# Redesigning a Small Binder, One Step at a Time

The target is a DUF3168 domain-containing protein from Alcaligenaceae.

Target sequence: MLLIDVRNWVVAALPADYLAMFSWVESSRPEDATSRYCIVQQTGGAGPVVETRYPRFRVVLLGKRNERSDAQKIMEDIDALLQTAMGDAVPCGAASIRAITEPVGPGFTTENRAWAQVDFEIII

Starting binder, 68 residues: SRERMREGREIVREMFAFYRKYGYTPEENMQMVRNFIQDFFGTPEEREAARREFERLLPELDREAANQ

Predicted structure:
Amino acid sequence: MLLIDVRNWVVAALPADYLAMFSWVESSRPEDATSRYCIVQQTGGAGPVVETRYPRFRVVLLGKRNERSDAQKIMEDIDALLQTAMGDAVPCGAASIRAITEPVGPGFTTENRAWAQVDFEIII
Amino acid sequence: SRERMREGREIVREMFAFYRKYGYTPEENMQMVRNFIQDFFGTPEEREAARREFERLLPELDREAANQ
Repeated sequence: MLLIDVRNWVVAALPADYLAMFSWVESSRPEDATSRYCIVQQTGGAGPVVETRYPRFRVVLLGKRNERSDAQKIMEDIDALLQTAMGDAVPCGAASIRAITEPVGPGFTTENRAWAQVDFEIII
Repeated sequence: SRERMREGREIVREMFAFYRKYGYTPEENMQMVRNFIQDFFGTPEEREAARREFERLLPELDREAANQ
């Protein structure tokens, strides 16, 4: 339901370069080195009494392995996502979405993938 | 809660279809699911319940993914 709808909204806001996932592990796939990833996570811990009308999500973009120059693209694409959140498009079933952090990045993983992240809050 | 578990189950079903489409190994699939459980559920009790539920569903999810 909600996390999948957020993933679909994110995918629509990004170039087609990204494989969208709900979690991340460095992979043994042959093509993993040249793949870019978009990881959509629900944040803020779902405690037994946590109010769910304001769910929060993290989007992490990961660039290609051993390609530090991908940082420019990663930062451009995270900004485009931020701009989409400022517009009228919302995830299916949401009344609104907003960024609740500035983009964090660029950073680099141990495998020299560029990464950036931003957190969003939605109102259902 | 049961609603949270139902949402988690649907997400893991989609993750399995994705992982088989892109050729992830069983070990990678399981680590990604464990990471998802850690992020998605807030208490150790919920995480343990989710692990049991998703392990019970693994044969069905794997079969469904193979037919996609």

No laboratory measurements lie behind what follows: the structures and the effects on binding are all computed predictions.

## Step 1: Tyr24Trp and Asp39Leu

Should the variant with Tyr24Trp and Asp39Leu be considered a downgrade from the starting design? Yes, a large predicted downgrade, so the start stays in place. In the binder's loop, Tyr24 lies against target Met21, Ser27 and Arg29. On its second helix, Asp39 hydrogen-bonds to target Gln41. With both replaced, the model finds no dependable placement for the binder. Leucine cannot make a side-chain hydrogen bond, which may be part of the problem, but the two replacements are not separated.

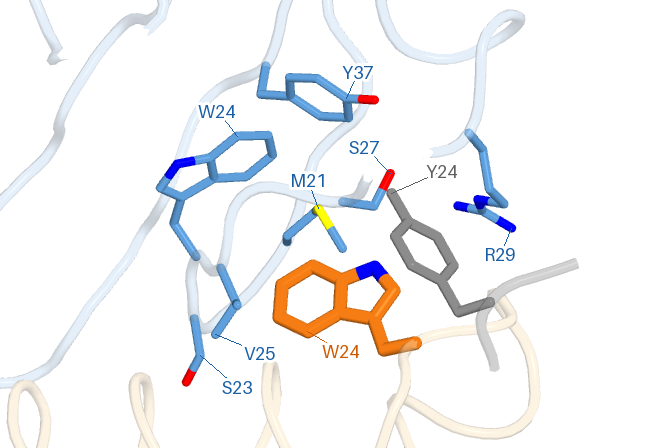
Close-up of Tyr24Trp, with the old side chain in gray, the new one in orange and target residues Met21, Ser23, Trp24, Val25, Ser27, Arg29 and Tyr37 in blue. Each close-up shows one of several predicted models, with close polar atoms joined by dashes; some don't hold up in repeat predictions, and the text doesn't count them.

## Step 2: Arg4Met, Glu55Ala and Arg56Ala

If Arg4Met, Glu55Ala and Arg56Ala were made, would binding to the target suffer? No, it is predicted to improve, and all three are carried forward. Arg4, on the first helix, gives up a hydrogen bond to target Gln42, and Met4 finds no steady partner. Positions 55 and 56, on the third helix, touch nothing on the target before or after. Elsewhere, binder Glu10 now rests against target Met1. That gain is small, and the contacts do not really explain the improvement.

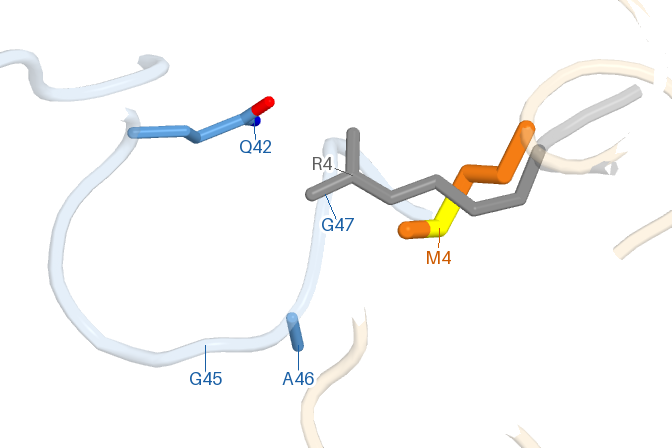
Close-up of Arg4Met, with target residues Gln42, Gly45, Ala46 and Gly47.

## Step 3: Tyr19Arg and Glu28Val

Is the interaction with the target likely to be reinforced by Tyr19Arg and Glu28Val? No, it is likely to be badly undermined, and neither is kept. Tyr19, on the first helix, sits against target Met21; Arg19 holds no steady contact. Glu28, at the second helix, hydrogen-bonds to target Ser27 and Ser28 and lies against Val25. Val28 keeps only the Val25 contact. A likely reason is that valine's side chain has no polar group to offer the two serines.

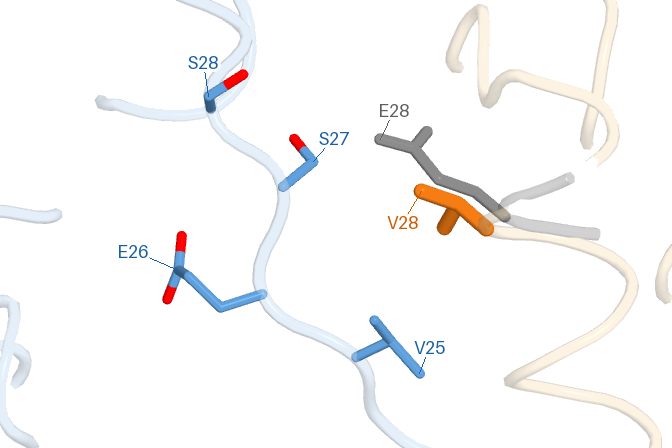
Close-up of Glu28Val, with target residues Val25, Glu26, Ser27 and Ser28.

## Step 4: Glu7Asp, Glu14Met and Tyr24Glu

Should the variant with Glu7Asp, Glu14Met and Tyr24Glu be considered a downgrade from the best design so far? Yes, by a wide margin in the predictions, so that design stands. On the first helix, Glu7 hydrogen-bonds through its side chain to the backbone of target Leu2 and Leu3, while Glu14 forms a salt bridge with target Arg7. Tyr24 covers target Val25, Ser27 and Arg29. The variant has no reliable modelled placement. Uncharged methionine cannot keep the salt bridge, though any of the three could be to blame.

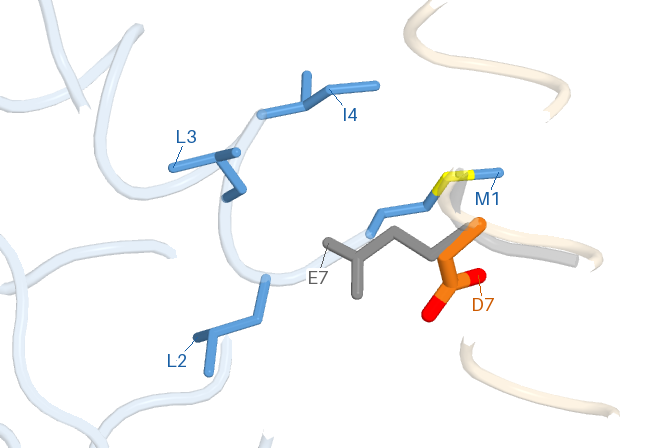
Close-up of Glu7Asp, the variant laid onto the earlier design's pose, with target residues Met1, Leu2, Leu3 and Ile4.

## Step 5: Phe16His and Tyr22Leu

If Phe16His and Tyr22Leu were made, would binding to the target suffer? No, binding is predicted to improve, and both join the best design so far. Position 16, on the first helix, has no steady target contact either way. Tyr22, near that helix's end, touches target Leu19; Leu22 lets this go but keeps the hydrogen bond from its own backbone to target Arg29. Nearby, binder Glu14 gains target Met21, Met15 gains Ser23, and Tyr24 gains a hydrogen bond to the backbone of Val25 while leaving Arg29. These gains may outweigh the losses.

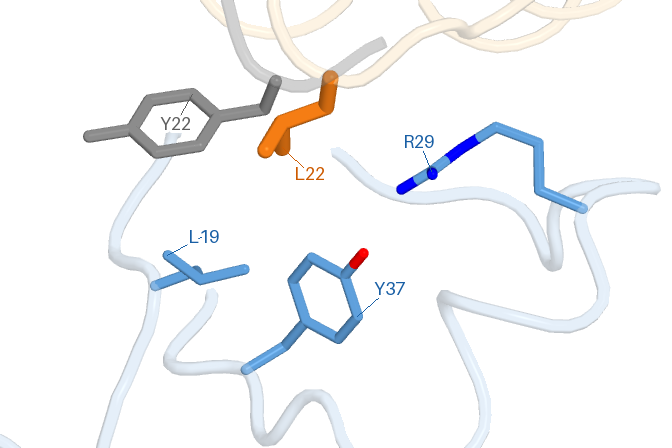
Close-up of Tyr22Leu, with target residues Leu19, Arg29 and Tyr37.

## Step 6: Glu14Leu, Phe18Ser and Tyr24Gln

Is the interaction with the target likely to be reinforced by Glu14Leu, Phe18Ser and Tyr24Gln? No, it is likely to be heavily undermined, and the replacements are dropped. Glu14 pairs with target Arg7, Phe18 lies against target Leu19 and Met21, and Tyr24 now also hydrogen-bonds to target Tyr37. The model cannot place the variant with confidence. Small, polar serine would be a poor stand-in for phenylalanine beside leucine and methionine, but the damage cannot be assigned to one position.

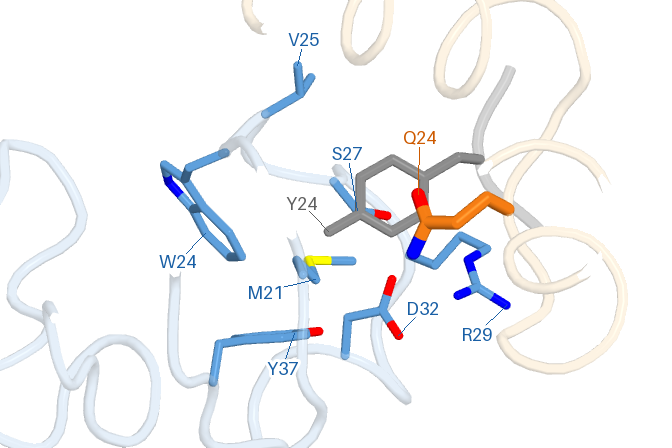
Close-up of Tyr24Gln, with target residues Met21, Trp24, Val25, Ser27, Arg29, Asp32 and Tyr37.

## Step 7: Glu28Gln, Phe36Met and Asp39Gly

Should the variant with Glu28Gln, Phe36Met and Asp39Gly be considered a downgrade from the best design so far? Yes, a large one by prediction, and nothing is carried forward. All three positions are on the second helix. Glu28 touches target Val25, Phe36 only grazes target Leu3, Phe22 and Ser23, and Asp39 hydrogen-bonds to target Gln41. No trustworthy placement emerges for the variant. Glycine has no side chain with which to reach Gln41, a plausible part of the loss.

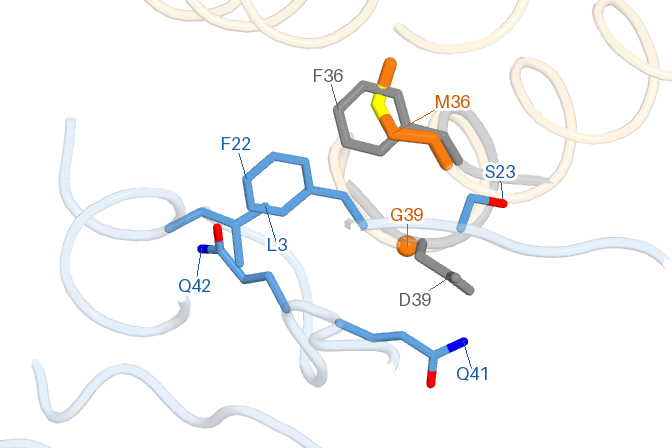
Close-up of Asp39Gly and Phe36Met, the variant laid onto the earlier design's pose, with target residues Leu3, Phe22, Ser23, Gln41 and Gln42.

## Step 8: Met4Val, Leu22Gln and Phe36Trp

If Met4Val, Leu22Gln and Phe36Trp were made, would binding to the target suffer? Yes, it is predicted to suffer greatly, so the earlier residues remain. Yet the replaced positions lose little: Val4 gains target Pro48, Gln22 keeps its backbone hydrogen bond to target Arg29, and Trp36 grazes the same residues as Phe36. Around them, binder Glu14 trades target Met21 for Ile4, Met15 leaves Ser23, and Tyr24 loses its bond to the backbone of Val25. With gains and losses this mixed, the contacts do not account for so large a drop.

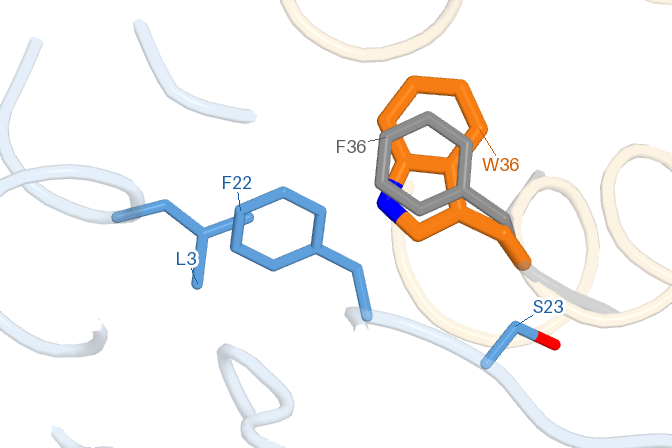
Close-up of Phe36Trp, with target residues Leu3, Phe22 and Ser23.

## Step 9: Glu10Gln, Tyr24Lys and Glu28Asp

Is the interaction with the target likely to be reinforced by Glu10Gln, Tyr24Lys and Glu28Asp? No, the prediction is a severe weakening, and the best design so far is unchanged. Gln10 keeps target Met1 and adds Ile4, and Asp28 still touches Val25. Lys24 forms a salt bridge with target Asp32 but gives up Val25 and Ser27 as packing partners, along with the hydrogen bond to Tyr37. Perhaps one new charge pair does not replace what the aromatic side chain provides.

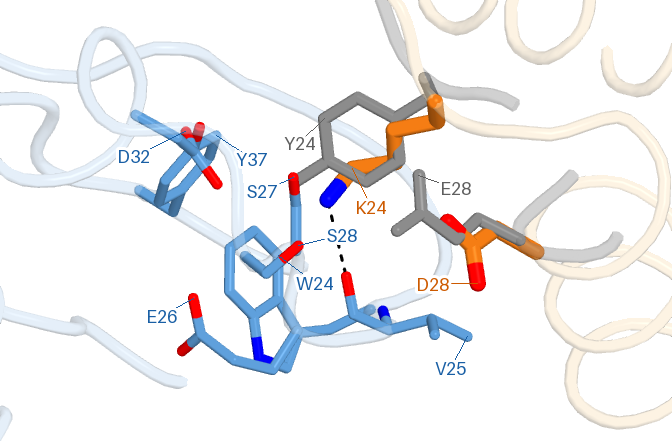
Close-up of Tyr24Lys and Glu28Asp, with target residues Trp24, Val25, Glu26, Ser27, Ser28, Asp32 and Tyr37.

## Step 10: Glu7Phe, Glu14Pro and Phe36Met

Should the variant with Glu7Phe, Glu14Pro and Phe36Met be considered a downgrade from the best design so far? Yes, a steep predicted downgrade, and all three are set aside. Glu7 touches target Met1, Glu14 bridges to target Arg7, and Phe36 makes only slight contact. The model gives the variant no secure placement. Proline fits poorly in the middle of a helix, so Glu14Pro may disturb the binder itself as well as removing a charge.

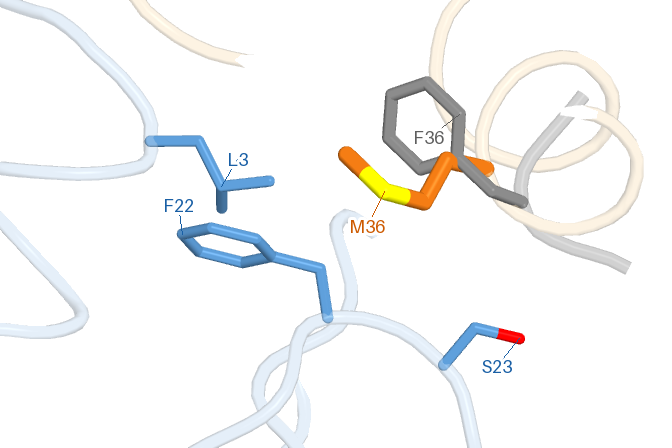
Close-up of Phe36Met, with target residues Leu3, Phe22 and Ser23.

## Step 11: Glu14Asp, Tyr19Phe and Tyr24Phe

If Glu14Asp, Tyr19Phe and Tyr24Phe were made, would binding to the target suffer? Yes, severely, according to the predictions, so the originals stay. These are gentle replacements: aspartate keeps the charge, and phenylalanine keeps the ring. But Tyr19 hydrogen-bonds to the backbone of target Ser23, and Tyr24 to target Tyr37. Phenylalanine lacks the hydroxyl group needed for such bonds, which may matter here. The variant's placement is uncertain, and the three effects cannot be told apart.

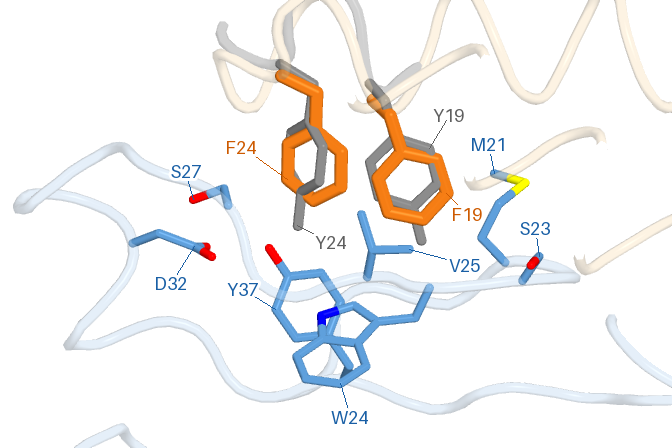
Close-up of Tyr24Phe and Tyr19Phe, the variant laid onto the earlier design's pose, with target residues Met21, Ser23, Trp24, Val25, Ser27, Asp32 and Tyr37.

## Step 12: Glu10Lys, Glu28Lys and Phe36Asp

Is the interaction with the target likely to be reinforced by Glu10Lys, Glu28Lys and Phe36Asp? No, it is likely to be greatly undermined, and the design is left alone. Glu10 touches target Met1, Glu28 touches target Val25, and Phe36 skims Leu3, Phe22 and Ser23. Once changed, the binder has no clear modelled position. Placing a charged aspartate near target leucine and phenylalanine is one likely fault; the two reversals of charge may be others.

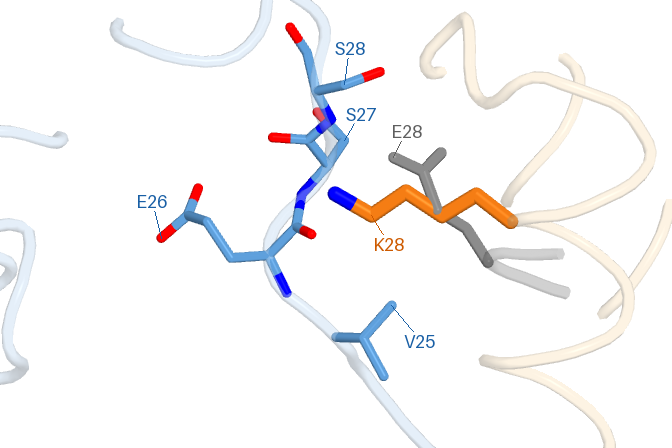
Close-up of Glu28Lys, the variant laid onto the earlier design's pose, with target residues Val25, Glu26, Ser27 and Ser28.

## Step 13: Met15Leu and Gly23Gln

Should the variant with Met15Leu and Gly23Gln be considered a downgrade from the best design so far? Yes, a marked predicted downgrade, and neither replacement is kept. Leu15, on the first helix, holds on to target Met21 and Ser23 but loses Phe22. Gln23, in the loop, gains a backbone hydrogen bond to target Arg29. Meanwhile binder Tyr19 loses both Met21 and its bond to Ser23, and Tyr24 loses its bond to the backbone of Val25. Those neighboring losses probably count for more than the one gain.

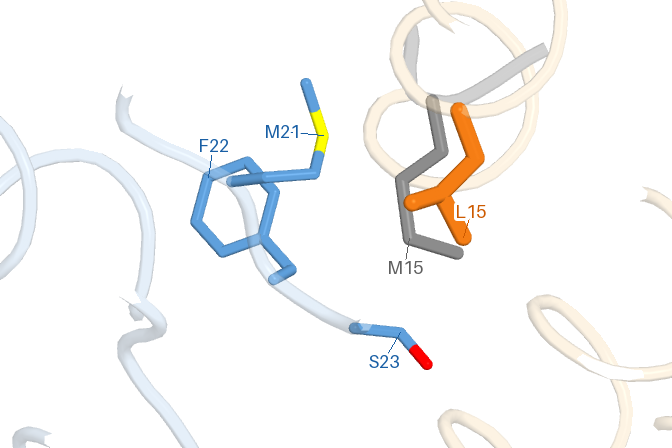
Close-up of Met15Leu, with target residues Met21, Phe22 and Ser23.

## Step 14: Glu14Tyr, Phe18Ile and Glu46Asn

If Glu14Tyr, Phe18Ile and Glu46Asn were made, would binding to the target suffer? Yes, the predicted loss is large, and the best design so far carries on as before. Tyr14 rests on target Ile4 and Phe22, but the salt bridge with Arg7 and the contact with Met21 are gone. Ile18 has no steady hold on the target, where Phe18 met Leu19 and Met21. Position 46, on the third helix, touches nothing either way. Isoleucine is greasy too, but smaller and without a ring, which may be why it falls short.

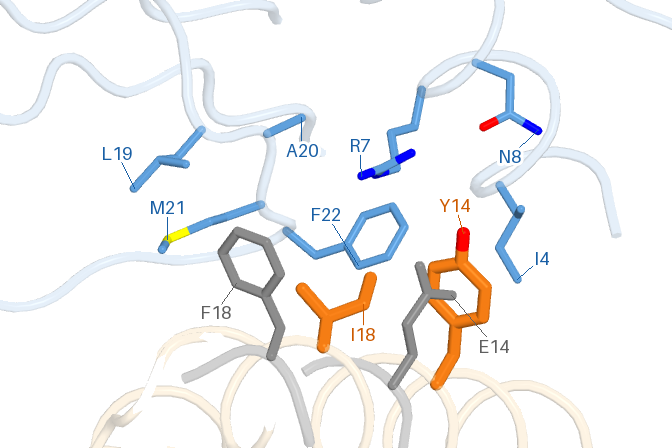
Close-up of Glu14Tyr and Phe18Ile, with target residues Ile4, Arg7, Asn8, Leu19, Ala20, Met21 and Phe22.

## Step 15: Met15Phe, Phe18Asp and Tyr24Val

Is the interaction with the target likely to be reinforced by Met15Phe, Phe18Asp and Tyr24Val? No, a drastic weakening is predicted, and all three are discarded. Met15 lies against target Met21, Phe22 and Ser23; Phe18 against Leu19 and Met21; Tyr24 against Val25 and Ser27. The variant cannot be placed reliably. Phe18Asp puts a charge where the target is hydrophobic, a likely contributor, though not one this step isolates.

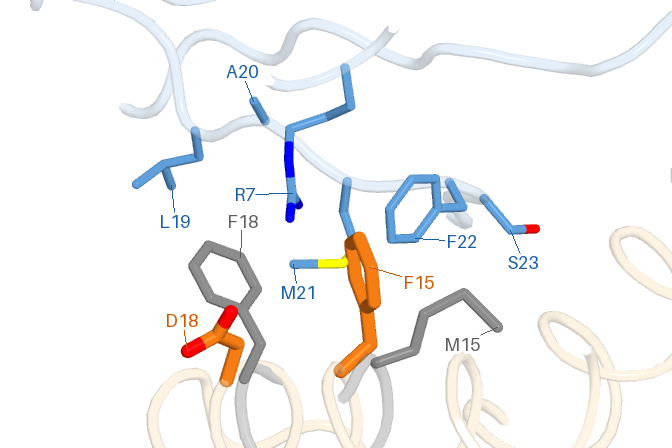
Close-up of Met15Phe and Phe18Asp, the variant laid onto the earlier design's pose, with target residues Arg7, Leu19, Ala20, Met21, Phe22 and Ser23.

## Step 16: Met4Leu, Leu22Phe and Glu46Gly

Should the variant with Met4Leu, Leu22Phe and Glu46Gly be considered a downgrade from the best design so far? Yes, a predicted downgrade, clear but not drastic, so Met4, Leu22 and Glu46 stay. Phe22 recovers contact with target Leu19 and keeps the backbone hydrogen bond to Arg29. Leu4 just brushes target Gly47, and Gly46 touches nothing. Binder Tyr24, however, loses Val25. That loss may offset the gain at Leu19, but the contacts leave the matter open.

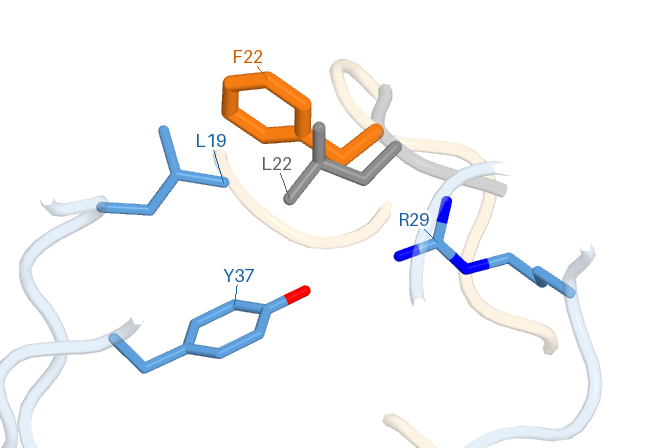
Close-up of Leu22Phe, with target residues Leu19, Arg29 and Tyr37.

## Step 17: Ala17Gly, Asn29Phe and Glu46Ala

If Ala17Gly, Asn29Phe and Glu46Ala were made, would binding to the target suffer? No, binding is predicted to improve, and all three are carried forward. They lie on the first, second and third helices in turn, and none has a steady target contact before or after. The one listed change is a loss: Tyr24 gives up its hydrogen bond to the backbone of target Val25. The contacts therefore do not explain the gain, and no single replacement can be credited.

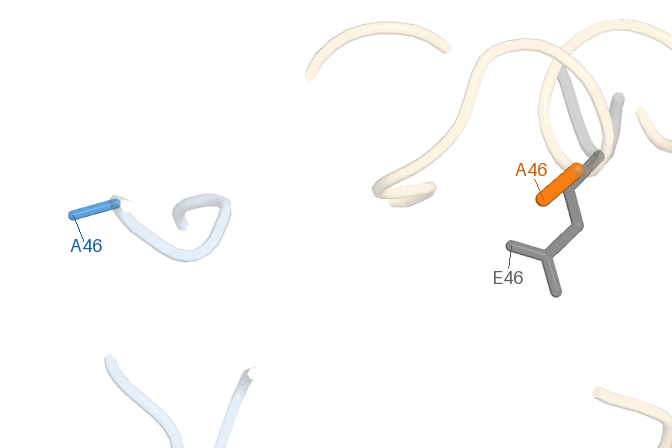
Close-up of the binder's Glu46Ala, with target residue Ala46.

## The design that comes out ahead

The design from Step 17 is the best overall, and its predicted binding is far better than the start's. It combines Arg4Met, Phe16His, Ala17Gly, Tyr22Leu, Asn29Phe, Glu46Ala, Glu55Ala and Arg56Ala.

Final binder: SREMMREGREIVREMHGFYRKLGYTPEEFMQMVRNFIQDFFGTPEAREAARREFAALLPELDREAANQ

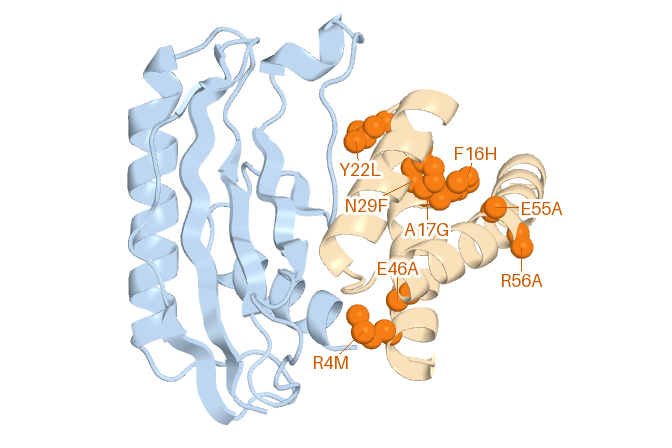
The whole final complex, with the target in pale blue, the binder in pale orange and the side chains that differ from the start as orange spheres.

## What this target wants from a binder

The predictions favor a first helix that presents both charge and greasy bulk. Glu7 reaches the backbone of target Leu2 and Leu3, and Glu14 pairs with Arg7. Met15 and Phe18 cover the patch around Leu19, Met21 and Phe22, with Tyr19 beside them adding a hydrogen bond to the backbone of Ser23. Every replacement tried at these five positions belongs to a variant predicted to be far worse, even those that keep the charge or the ring.

In the loop, Tyr24 appears to need both its ring and its hydroxyl group. Tryptophan, glutamate, glutamine, lysine, phenylalanine and valine all appear in variants predicted to fail badly. On the second helix, the predictions favor acidic residues: Glu28 near Val25, Ser27 and Ser28, and Asp39 beside Gln41. Phe36 makes little contact, yet no variant replacing it does well. At position 22, leucine is the favored choice so far, ahead of the original tyrosine, with glutamine and phenylalanine both found in weaker variants.

Avoid removing the acidic side chains that meet the target, placing charge against its hydrophobic patch, or trading Tyr24 for a single new contact. These lessons stay tentative, because every step combines replacements and none tests a position alone. All the predicted improvements come from variants changed largely or wholly at positions with little or no steady target contact, so such positions are worth exploring while the main contacts are left intact.